A binder for this site on sister chromatid cohesion protein PDS5 homolog A, from rosids, had to cover a largely nonpolar surface while accommodating the charged side chains around it. Burying hydrocarbon is generally favorable, whereas stripping water from a charge is costly unless a partner replaces it.

The target sequence, possibly one domain of the protein: MDQSALQLVSEIGTNLRRQARPNKDFIVKSLRQAASSLSQLEQASSPEALKKLKPLTEAIVHGLLQHRDKDVRLLVAICVTEMFRVMAPEPPFVDKYLRDVFKLILSTFTELADTASPLFSRRAKIAETVARCKCCVIVGY

The starting 67-residue minibinder: SSAFEELKELVSEILEKGPDPESYPKVFQVLLDFYEENEDSDDFDFEEFVELVADKLSEFLELMENQ

This is the structural model for those sequences.
């Protein structure tokens, strides 16, 4: 539905890929903007939506999914979880990446005991989405 | 029993003394370790695994909501 939010996500993904080694501050700012734009989208699976998400999914699988910085990985987890929600029941990633993406999501749950963390609400939101939308992840498998 | 049945038994043992917020991160670590060891196994059932993860997430979230 929201074509400007989809277009912004596409531009964010393109800009992330344009730099060979973007610094952490650029990555964090970009992923926060992407998460915000994705949160505005209702479930609207379509070939057009998938095309618009592709620059971001490509940026994620080609460097960000295994990024050494924990804050970056958490923001990636937020973005991929939102993409699963938006695209359900269609997977937003090709099959060979789905296992690695789910591993990242699962890893955020090992830290849920730290309720005093400023990141707790973000981790809890990922957990809530997976608990309610598990078939979105299963279908992508 | 199969590796997945052993996983379910281990998860049950962690929670046996009463579910509390500190037990669930241990459960998720056990689930993560199992996933890393078994995702390529011929008998790994991704759907059953995700269902187990989601069930434990629901339990944890409900516990936290009641505090």
């Amino acid at each position: 539905m929201d074509q400007s939010a989809l277009q912004l996500v596409s531009e964010i993904g393109t800009n992330l890929r344009r730099q060979a080694r973007p610094n952490k501050d650029f990555i964090v700012k970009s992923l926060r903007q992407a998460a915000s734009s994705l949160s505005q989208l209702e479930q609207a699976s379509s070939p057009e939506a998938l095309k618009k998400l592709k620059p971001l999914t490509e940026a994620i699988v080609h460097g960000l999914l295994q990024h050494r910085d924990k804050d970056v990985r958490l923001l990636v987890a937020i973005c991929v979880t939102e993409m699963f929600r938006v695209m359900a029941p269609e997977p937003p990633f090709v099959d060979k990446y789905l296992r690695d993406v789910f591993k990242l999501i699962l890893s955020t749950f090992t830290e849920l005991a730290d309720t005093a963390s400023p990141l707790f609400s973000r981790r809890a939101k990922i957990a809530e989405t997976v608990a309610r939308c598990k078939c979105c992840v299963i279908v992508g498998y | 029993s199969s590796a997945f049945e052993e996983l379910k038994e281990l998860v049950s043992e962690i929670l046996e003394k009463g579910p509390d917020p500190e037990s669930y991160p241990k459960v998720f670590q056990v689930l993560l370790d199992f996933y890393e060891e078994n995702e390529d196994s011929d008998d790994f059932d991704f759907e059953e695994f995700v269902e187990l993860v989601a069930d434990k997430l629901s339990e944890f979230l409900e516990l936290m909501e009641n505090q």

The binder laid its second and third helices against target residues from R99 to Y141. Below, positions up to 67 belong to the binder and higher ones to the target. All structures and binding effects were computed, and would need confirming by experiment.

## Round 1: position 25

P25→A replaced a proline in the second helix that rested against target A113. Grafting it onto the starting design improved the predicted grip, and the variant became the running best. A25 only grazed T110 and A113, while binder P21 took up the contact with A113 and E39 lost a backbone hydrogen bond to R99. Alanine suits helices and may have let this end settle more comfortably.

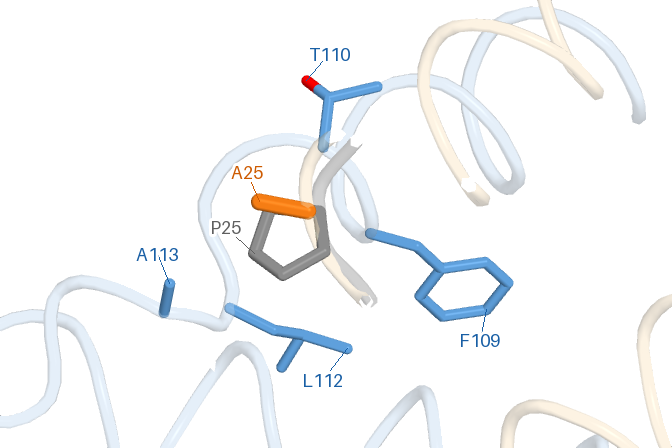
P25→A near target T110 and A113, with the old side chain gray, the new one orange and target residues blue. Dashes in these pictures mark polar contacts in a single prediction; the text follows the consensus of the predictions, so the two can differ.

## Round 2: positions 32, 39, 57 and 61

The substitutions were L32→V + E39→N + L57→F + L61→F. L32 had touched L106, S107 and T110; E39 had paired with R99; L57 had met F109, A127 and V130; and L61 had covered A127 and E128. Against the running best, predicted binding was far weaker, with no reliable placement of the binder. Reshaping three leucines at once may have spoiled the fit, though no single substitution could be blamed.

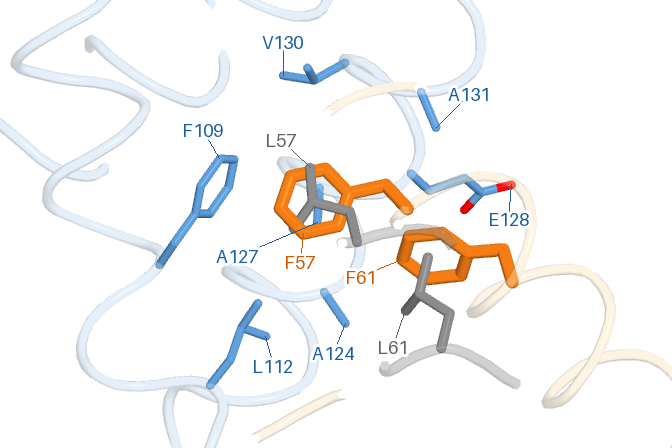
L57→F and L61→F near target F109, A127, E128 and V130.

## Round 3: positions 29, 40, 47 and 60

Next came Q29→S + D40→Q + E47→F + F60→D. Q29 had touched T110, D40 had formed a salt bridge with R99, E47 had met I138, and F60 had lain against L112 and F120. With these in the binder, predicted affinity fell steeply. The binder shifted, S29 hardly reached T110, and the other new residues made no lasting contact. Exchanging a ring for a carboxylate beside nonpolar L112 was one plausible cost.

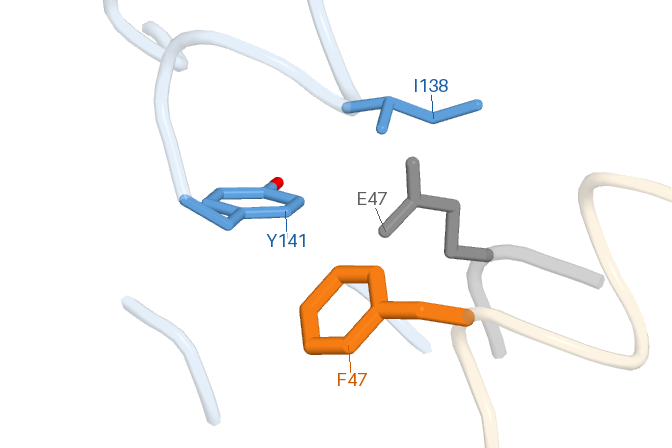
E47→F beside target I138 and Y141.

## Round 4: position 35

Y35→N replaced a second-helix tyrosine that hydrogen-bonded to the backbone of R99 and lay against F102, K103 and L106. The binder was modified at this position alone, and its predicted affinity fell. N35 touched only L106. Binder N38 and E39 gained backbone hydrogen bonds to R99, but D40 lost its salt bridge and E39 approached the like-charged D100. Asparagine was probably too short to replace the ring and its hydroxyl.

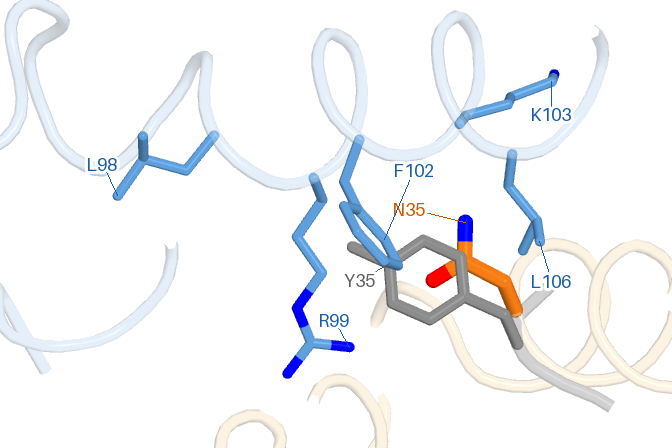
Y35→N among target R99, F102, K103 and L106.

## Round 5: positions 28, 39, 46 and 50

In F28→W + E39→L + F46→I + V50→N, the original contacts were F28 with F109, T110 and L112; E39 with R99; F46 with F102 and Y141; and V50 with F102, V137 and I138. Grafting the set onto the running best greatly loosened its modelled grip. W28 added a hydrogen bond to the F109 backbone, but L39 could not form a salt bridge, and both I46 and N50 left F102. Uncovering that aromatic ring probably contributed.

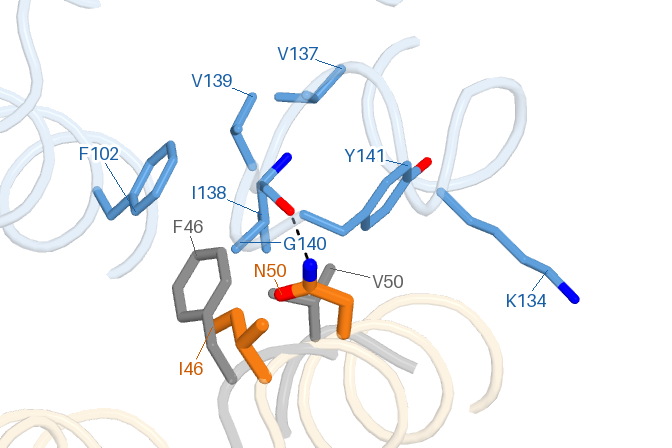
V50→N and F46→I near target F102, V137 and I138.

## Round 6: positions 47, 55, 57 and 60

E47→I + D55→Q + L57→F + F60→I altered the third helix. E47 had touched I138, D55 had paired with K134, L57 had met F109, A127 and V130, and F60 had covered L112 and F120. The variant was predicted to be much weaker than the running best and had no dependable bound structure. L57→F had also appeared in round 2, suggesting limited room there, but it was never tested alone.

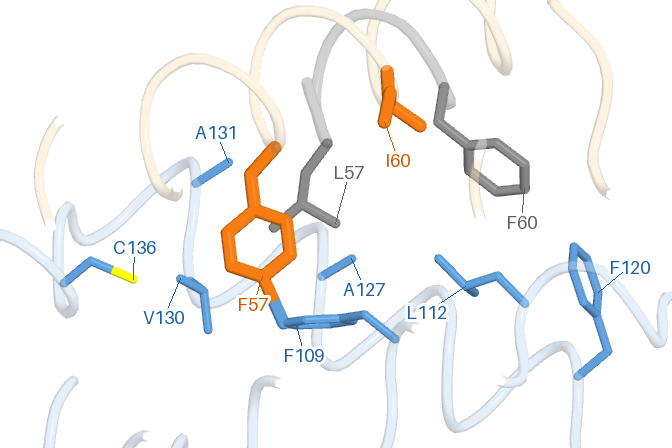
L57→F and F60→I near target F109, L112, F120 and V130.

## Round 7: position 40

D40→E lengthened a loop residue that formed a salt bridge with R99. When it was put into the binder, predicted affinity held, and D40 was retained. E40 only brushed R99, so the bridge was apparently worth little, as is common for ion pairs exposed to water.

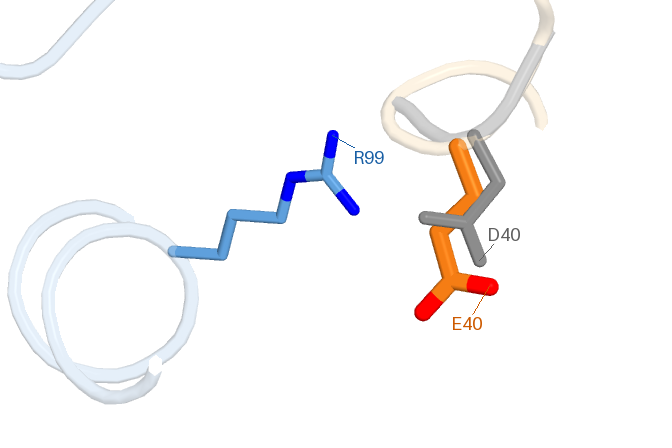
D40→E beside target R99.

## Round 8: position 35

Y35→W exchanged the tyrosine that bonded to the R99 backbone and touched F102, K103 and L106. Through this substitution, the binder's computed affinity fell sharply. W35 touched all of these residues but lacked the hydrogen bond, while binder V50 lost I138 and V53 lost F109. The larger ring may have displaced the neighboring helix. Taken with round 4, this suggested that both tyrosine's size and its hydroxyl mattered.

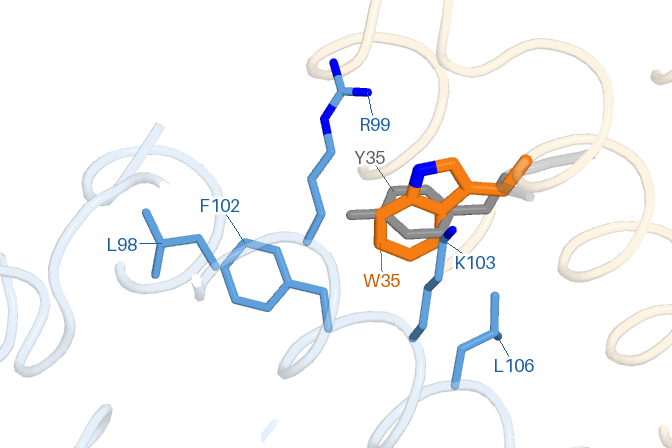
Y35→W among target R99, F102, K103 and L106.

## Round 9: positions 40, 46, 50 and 61

Before D40→H + F46→Y + V50→E + L61→R, D40 had paired with R99, F46 and V50 had shared F102, and L61 had covered A127 and E128. Grafting these onto the running best loosened its predicted grip considerably. H40 hydrogen-bonded to R99 and E50 to the I138 backbone, but Y46 left F102 and R61 scarcely reached the target. The new bonds probably could not repay placing a charge against F102.

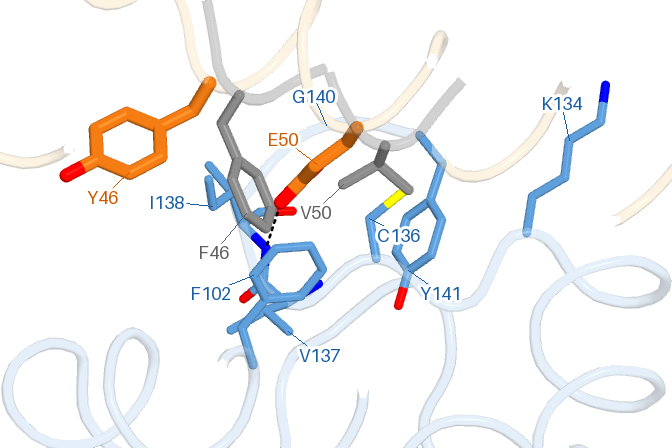
V50→E and F46→Y near target F102, V137 and I138.

## Round 10: positions 29, 39, 54 and 58

The set was Q29→R + E39→Q + A54→L + S58→D. Q29 had touched T110, E39 had paired with R99, A54 had rested on K134, and S58 had grazed A131. Predicted binding was stronger than that of the running best, and all four were carried forward.

R29 stayed on T110, Q39 made a backbone hydrogen bond with R99, L54 reached V137, and D58 formed a salt bridge with K134. Binder F46, V53 and L57 gained contacts with R99, F102 and A131, respectively, although F28 lost L112, Y35 lost L106 and D40 lost its bridge. Fuller nonpolar packing beside a new ion pair could explain the gain, but no substitution was isolated.

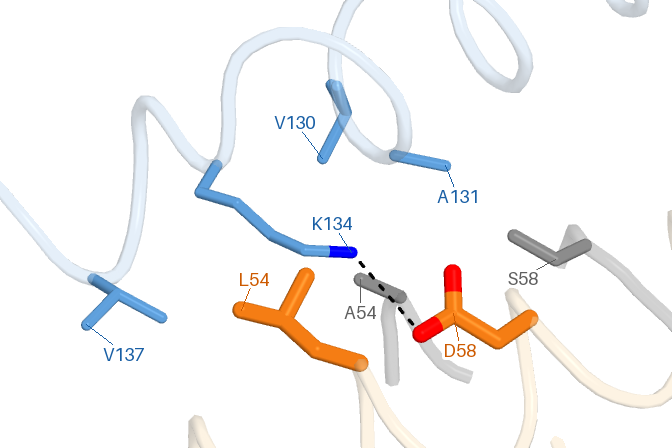
A54→L and S58→D near target A131, K134 and V137.

## Round 11: positions 28, 44, 49 and 60

F28→W + F44→Q + F49→V + F60→L replaced four phenylalanines. F28 had touched F109 and T110, F44 had grazed R99, F49 had met F102 and L106, and F60 had rested on L112. With these in place, predicted affinity dropped steeply, and no convincing complex emerged. Changing so many rings may have disturbed the binder's own core as well as its interface.

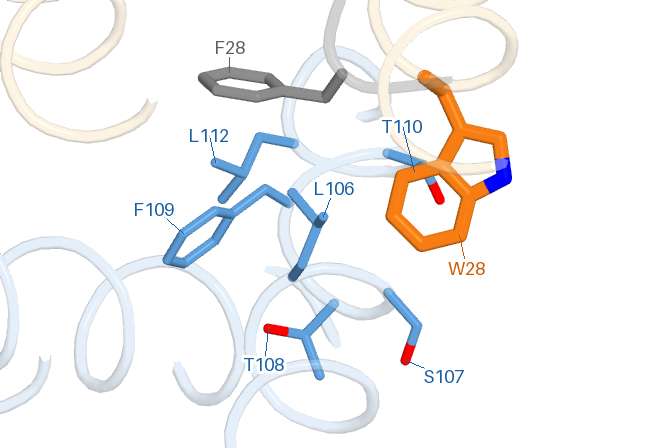
F28→W near target F109 and T110, with the variant overlaid on the earlier design's position.

## Round 12: positions 47, 51, 60 and 61

In E47→R + E51→A + F60→M + L61→R, E47 had lacked a stable contact, E51 had brushed Y141, F60 had touched L112, and L61 had covered A127 and E128. The modified binder's predicted affinity held steady, and the set was not kept. R47 met G140, A51 made no lasting contact, M60 stayed on L112, R61 met A131, and binder M64 gained F120. Methionine and the hydrocarbon stem of arginine apparently supplied adequate packing, so L61→R need not have caused the loss in round 9.

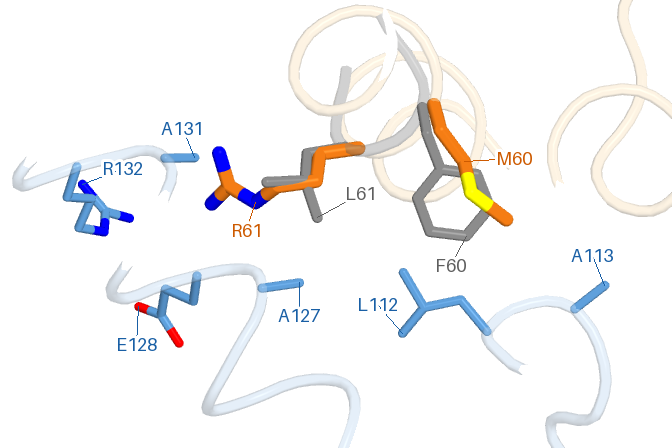
L61→R and F60→M near target L112, E128 and A131.

## Round 13: position 64

M64→R changed a third-helix residue that only grazed T115. Grafting it onto the running best markedly loosened the predicted grip. Yet R64 lay against F120 and formed a salt bridge with E128. These contacts did not explain the loss, though partly burying a charge may have cost more than the pairing returned.

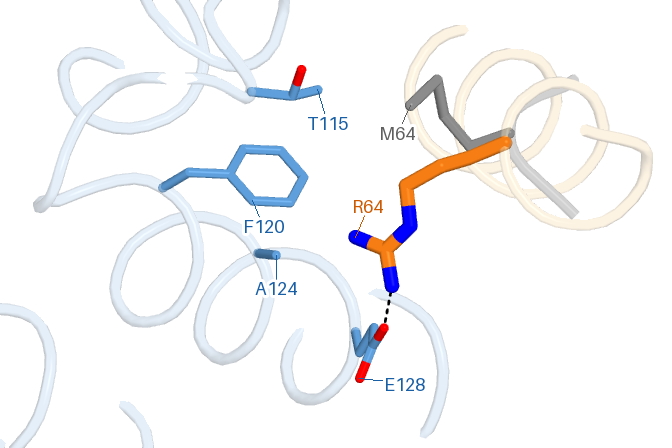
M64→R near target T115, F120 and E128.

## Round 14: position 36

E36→Y replaced a second-helix glutamate that lay against K103 and formed a salt bridge with it. Compared with the running best, modelled binding was far weaker. Y36 hydrogen-bonded to R99 instead, the binder shifted, and Y35 lost both its bond to the R99 backbone and its contact with K103. The glutamate had probably helped hold this helix in register.

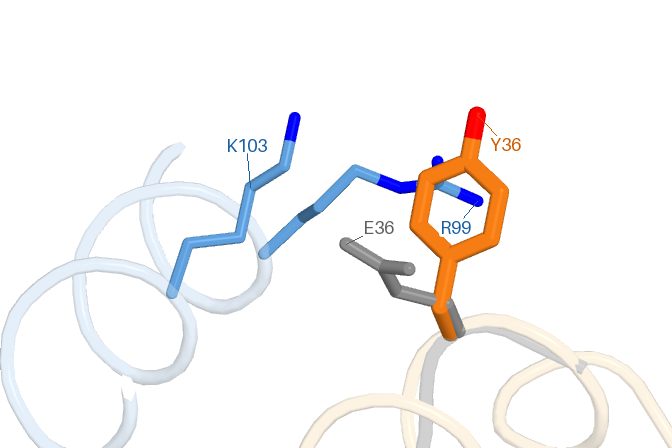
E36→Y near target R99 and K103, with the old binder overlaid on the new position.

## Round 15: position 25

A25→R enlarged the alanine that lightly touched T110 and A113. When it entered the binder, predicted affinity fell a long way. R25 rested on T110, and the distant bridge between binder D58 and K134 disappeared. With alanine favored over both proline and arginine, the position seemed to suit a small, helix-forming residue.

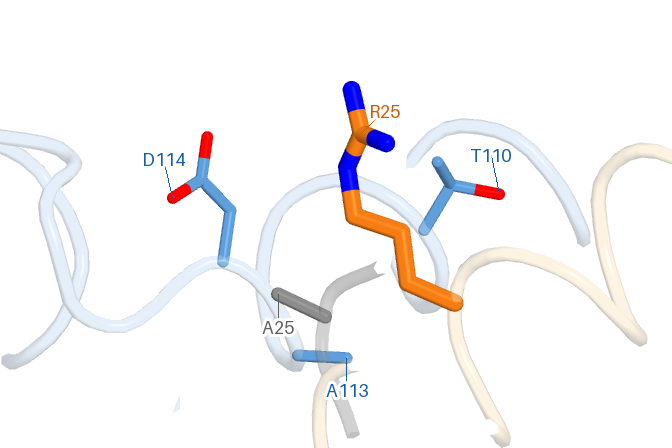
A25→R near target T110, A113 and D114.

## Round 16: positions 36, 46, 51 and 60

E36→M + F46→Y + E51→Y + F60→T altered the E36 bridge to K103, the packing of F46 on R99 and F102, the light touch of E51 on Y141, and the contact of F60 with L112. So modified, the binder lost much of its predicted affinity and could not be placed reliably. Removing the K103 bridge, as in round 14, was one candidate cause among several.

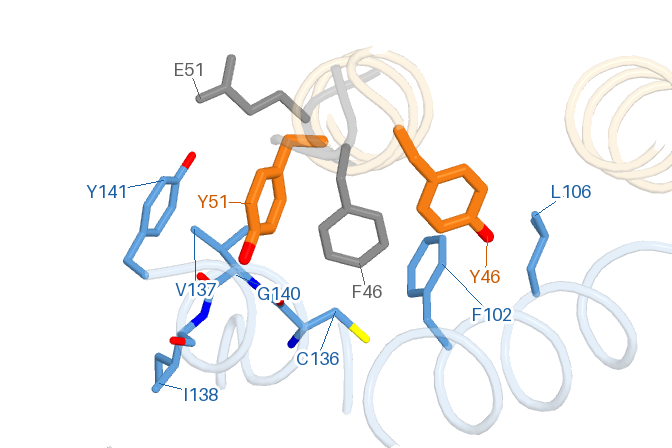
F46→Y and E51→Y near target F102 and Y141, with the variant overlaid on the earlier design's position.

## Round 17: positions 32, 39, 46 and 60

In L32→T + Q39→D + F46→D + F60→I, L32 had touched L106, S107 and T110; Q39 had made a backbone bond with R99; F46 had covered R99 and F102; and F60 had met L112. Grafting the set onto the running best greatly weakened its predicted grip, leaving the bound arrangement uncertain. Short polar residues at 32 and 46 were probably poor partners for L106 and F102.

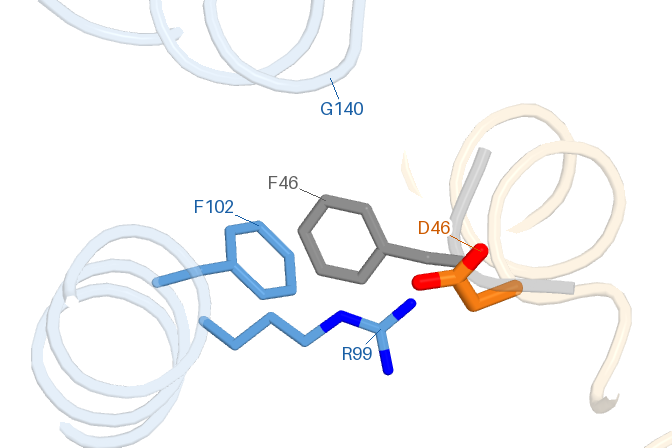
F46→D near target R99 and F102, with the variant overlaid on the earlier design's position.

## Round 18: position 47

E47→L replaced a third-helix glutamate with no persistent target contact. The variant and the running best were predicted to be about equivalent, so E47 stayed. L47 reached V139, but this peripheral contact apparently added little.

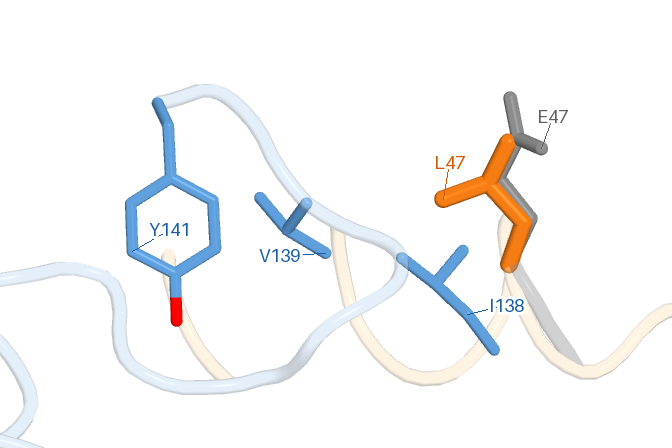
E47→L near target I138, V139 and Y141.

## What the predictions favor

The best design overall came from round 10 and carried P25→A + Q29→R + E39→Q + A54→L + S58→D. It was predicted to bind better than the starting design, with a confidently modelled interface.

Its sequence: SSAFEELKELVSEILEKGPDPESYAKVFRVLLDFYEENQDSDDFDFEEFVELVLDKLDEFLELMENQ

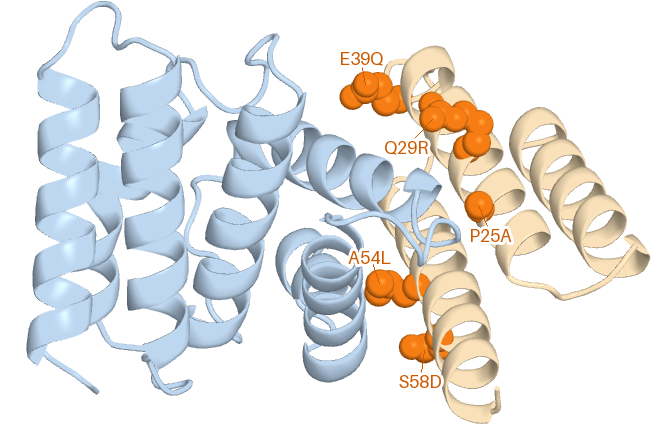
The final complex, with the target pale blue, the binder pale orange and side chains that differ from the start as orange spheres.

The predictions favored continuous nonpolar cover: binder F46, F49, V50 and V53 around target F102, L32 on L106, F28 and L57 on F109, and L54 on V137. Much of that evidence came from combined substitutions. Single substitutions argued more directly for tyrosine at 35, bonding to the R99 backbone, for glutamate at 36, facing K103, and for alanine at 25. Aspartate at 58, facing K134, belonged to the improved combination.

Positions 40 and 47 tolerated some variation, and methionine at 60 and arginine at 61 were accepted within one set. The predictions disfavored arginine at 25 or 64, asparagine or tryptophan at 35, and sets that put polar residues at 32, 46 or 50. An added hydrogen bond or salt bridge was no assurance of better predicted binding, especially where nonpolar packing was given up.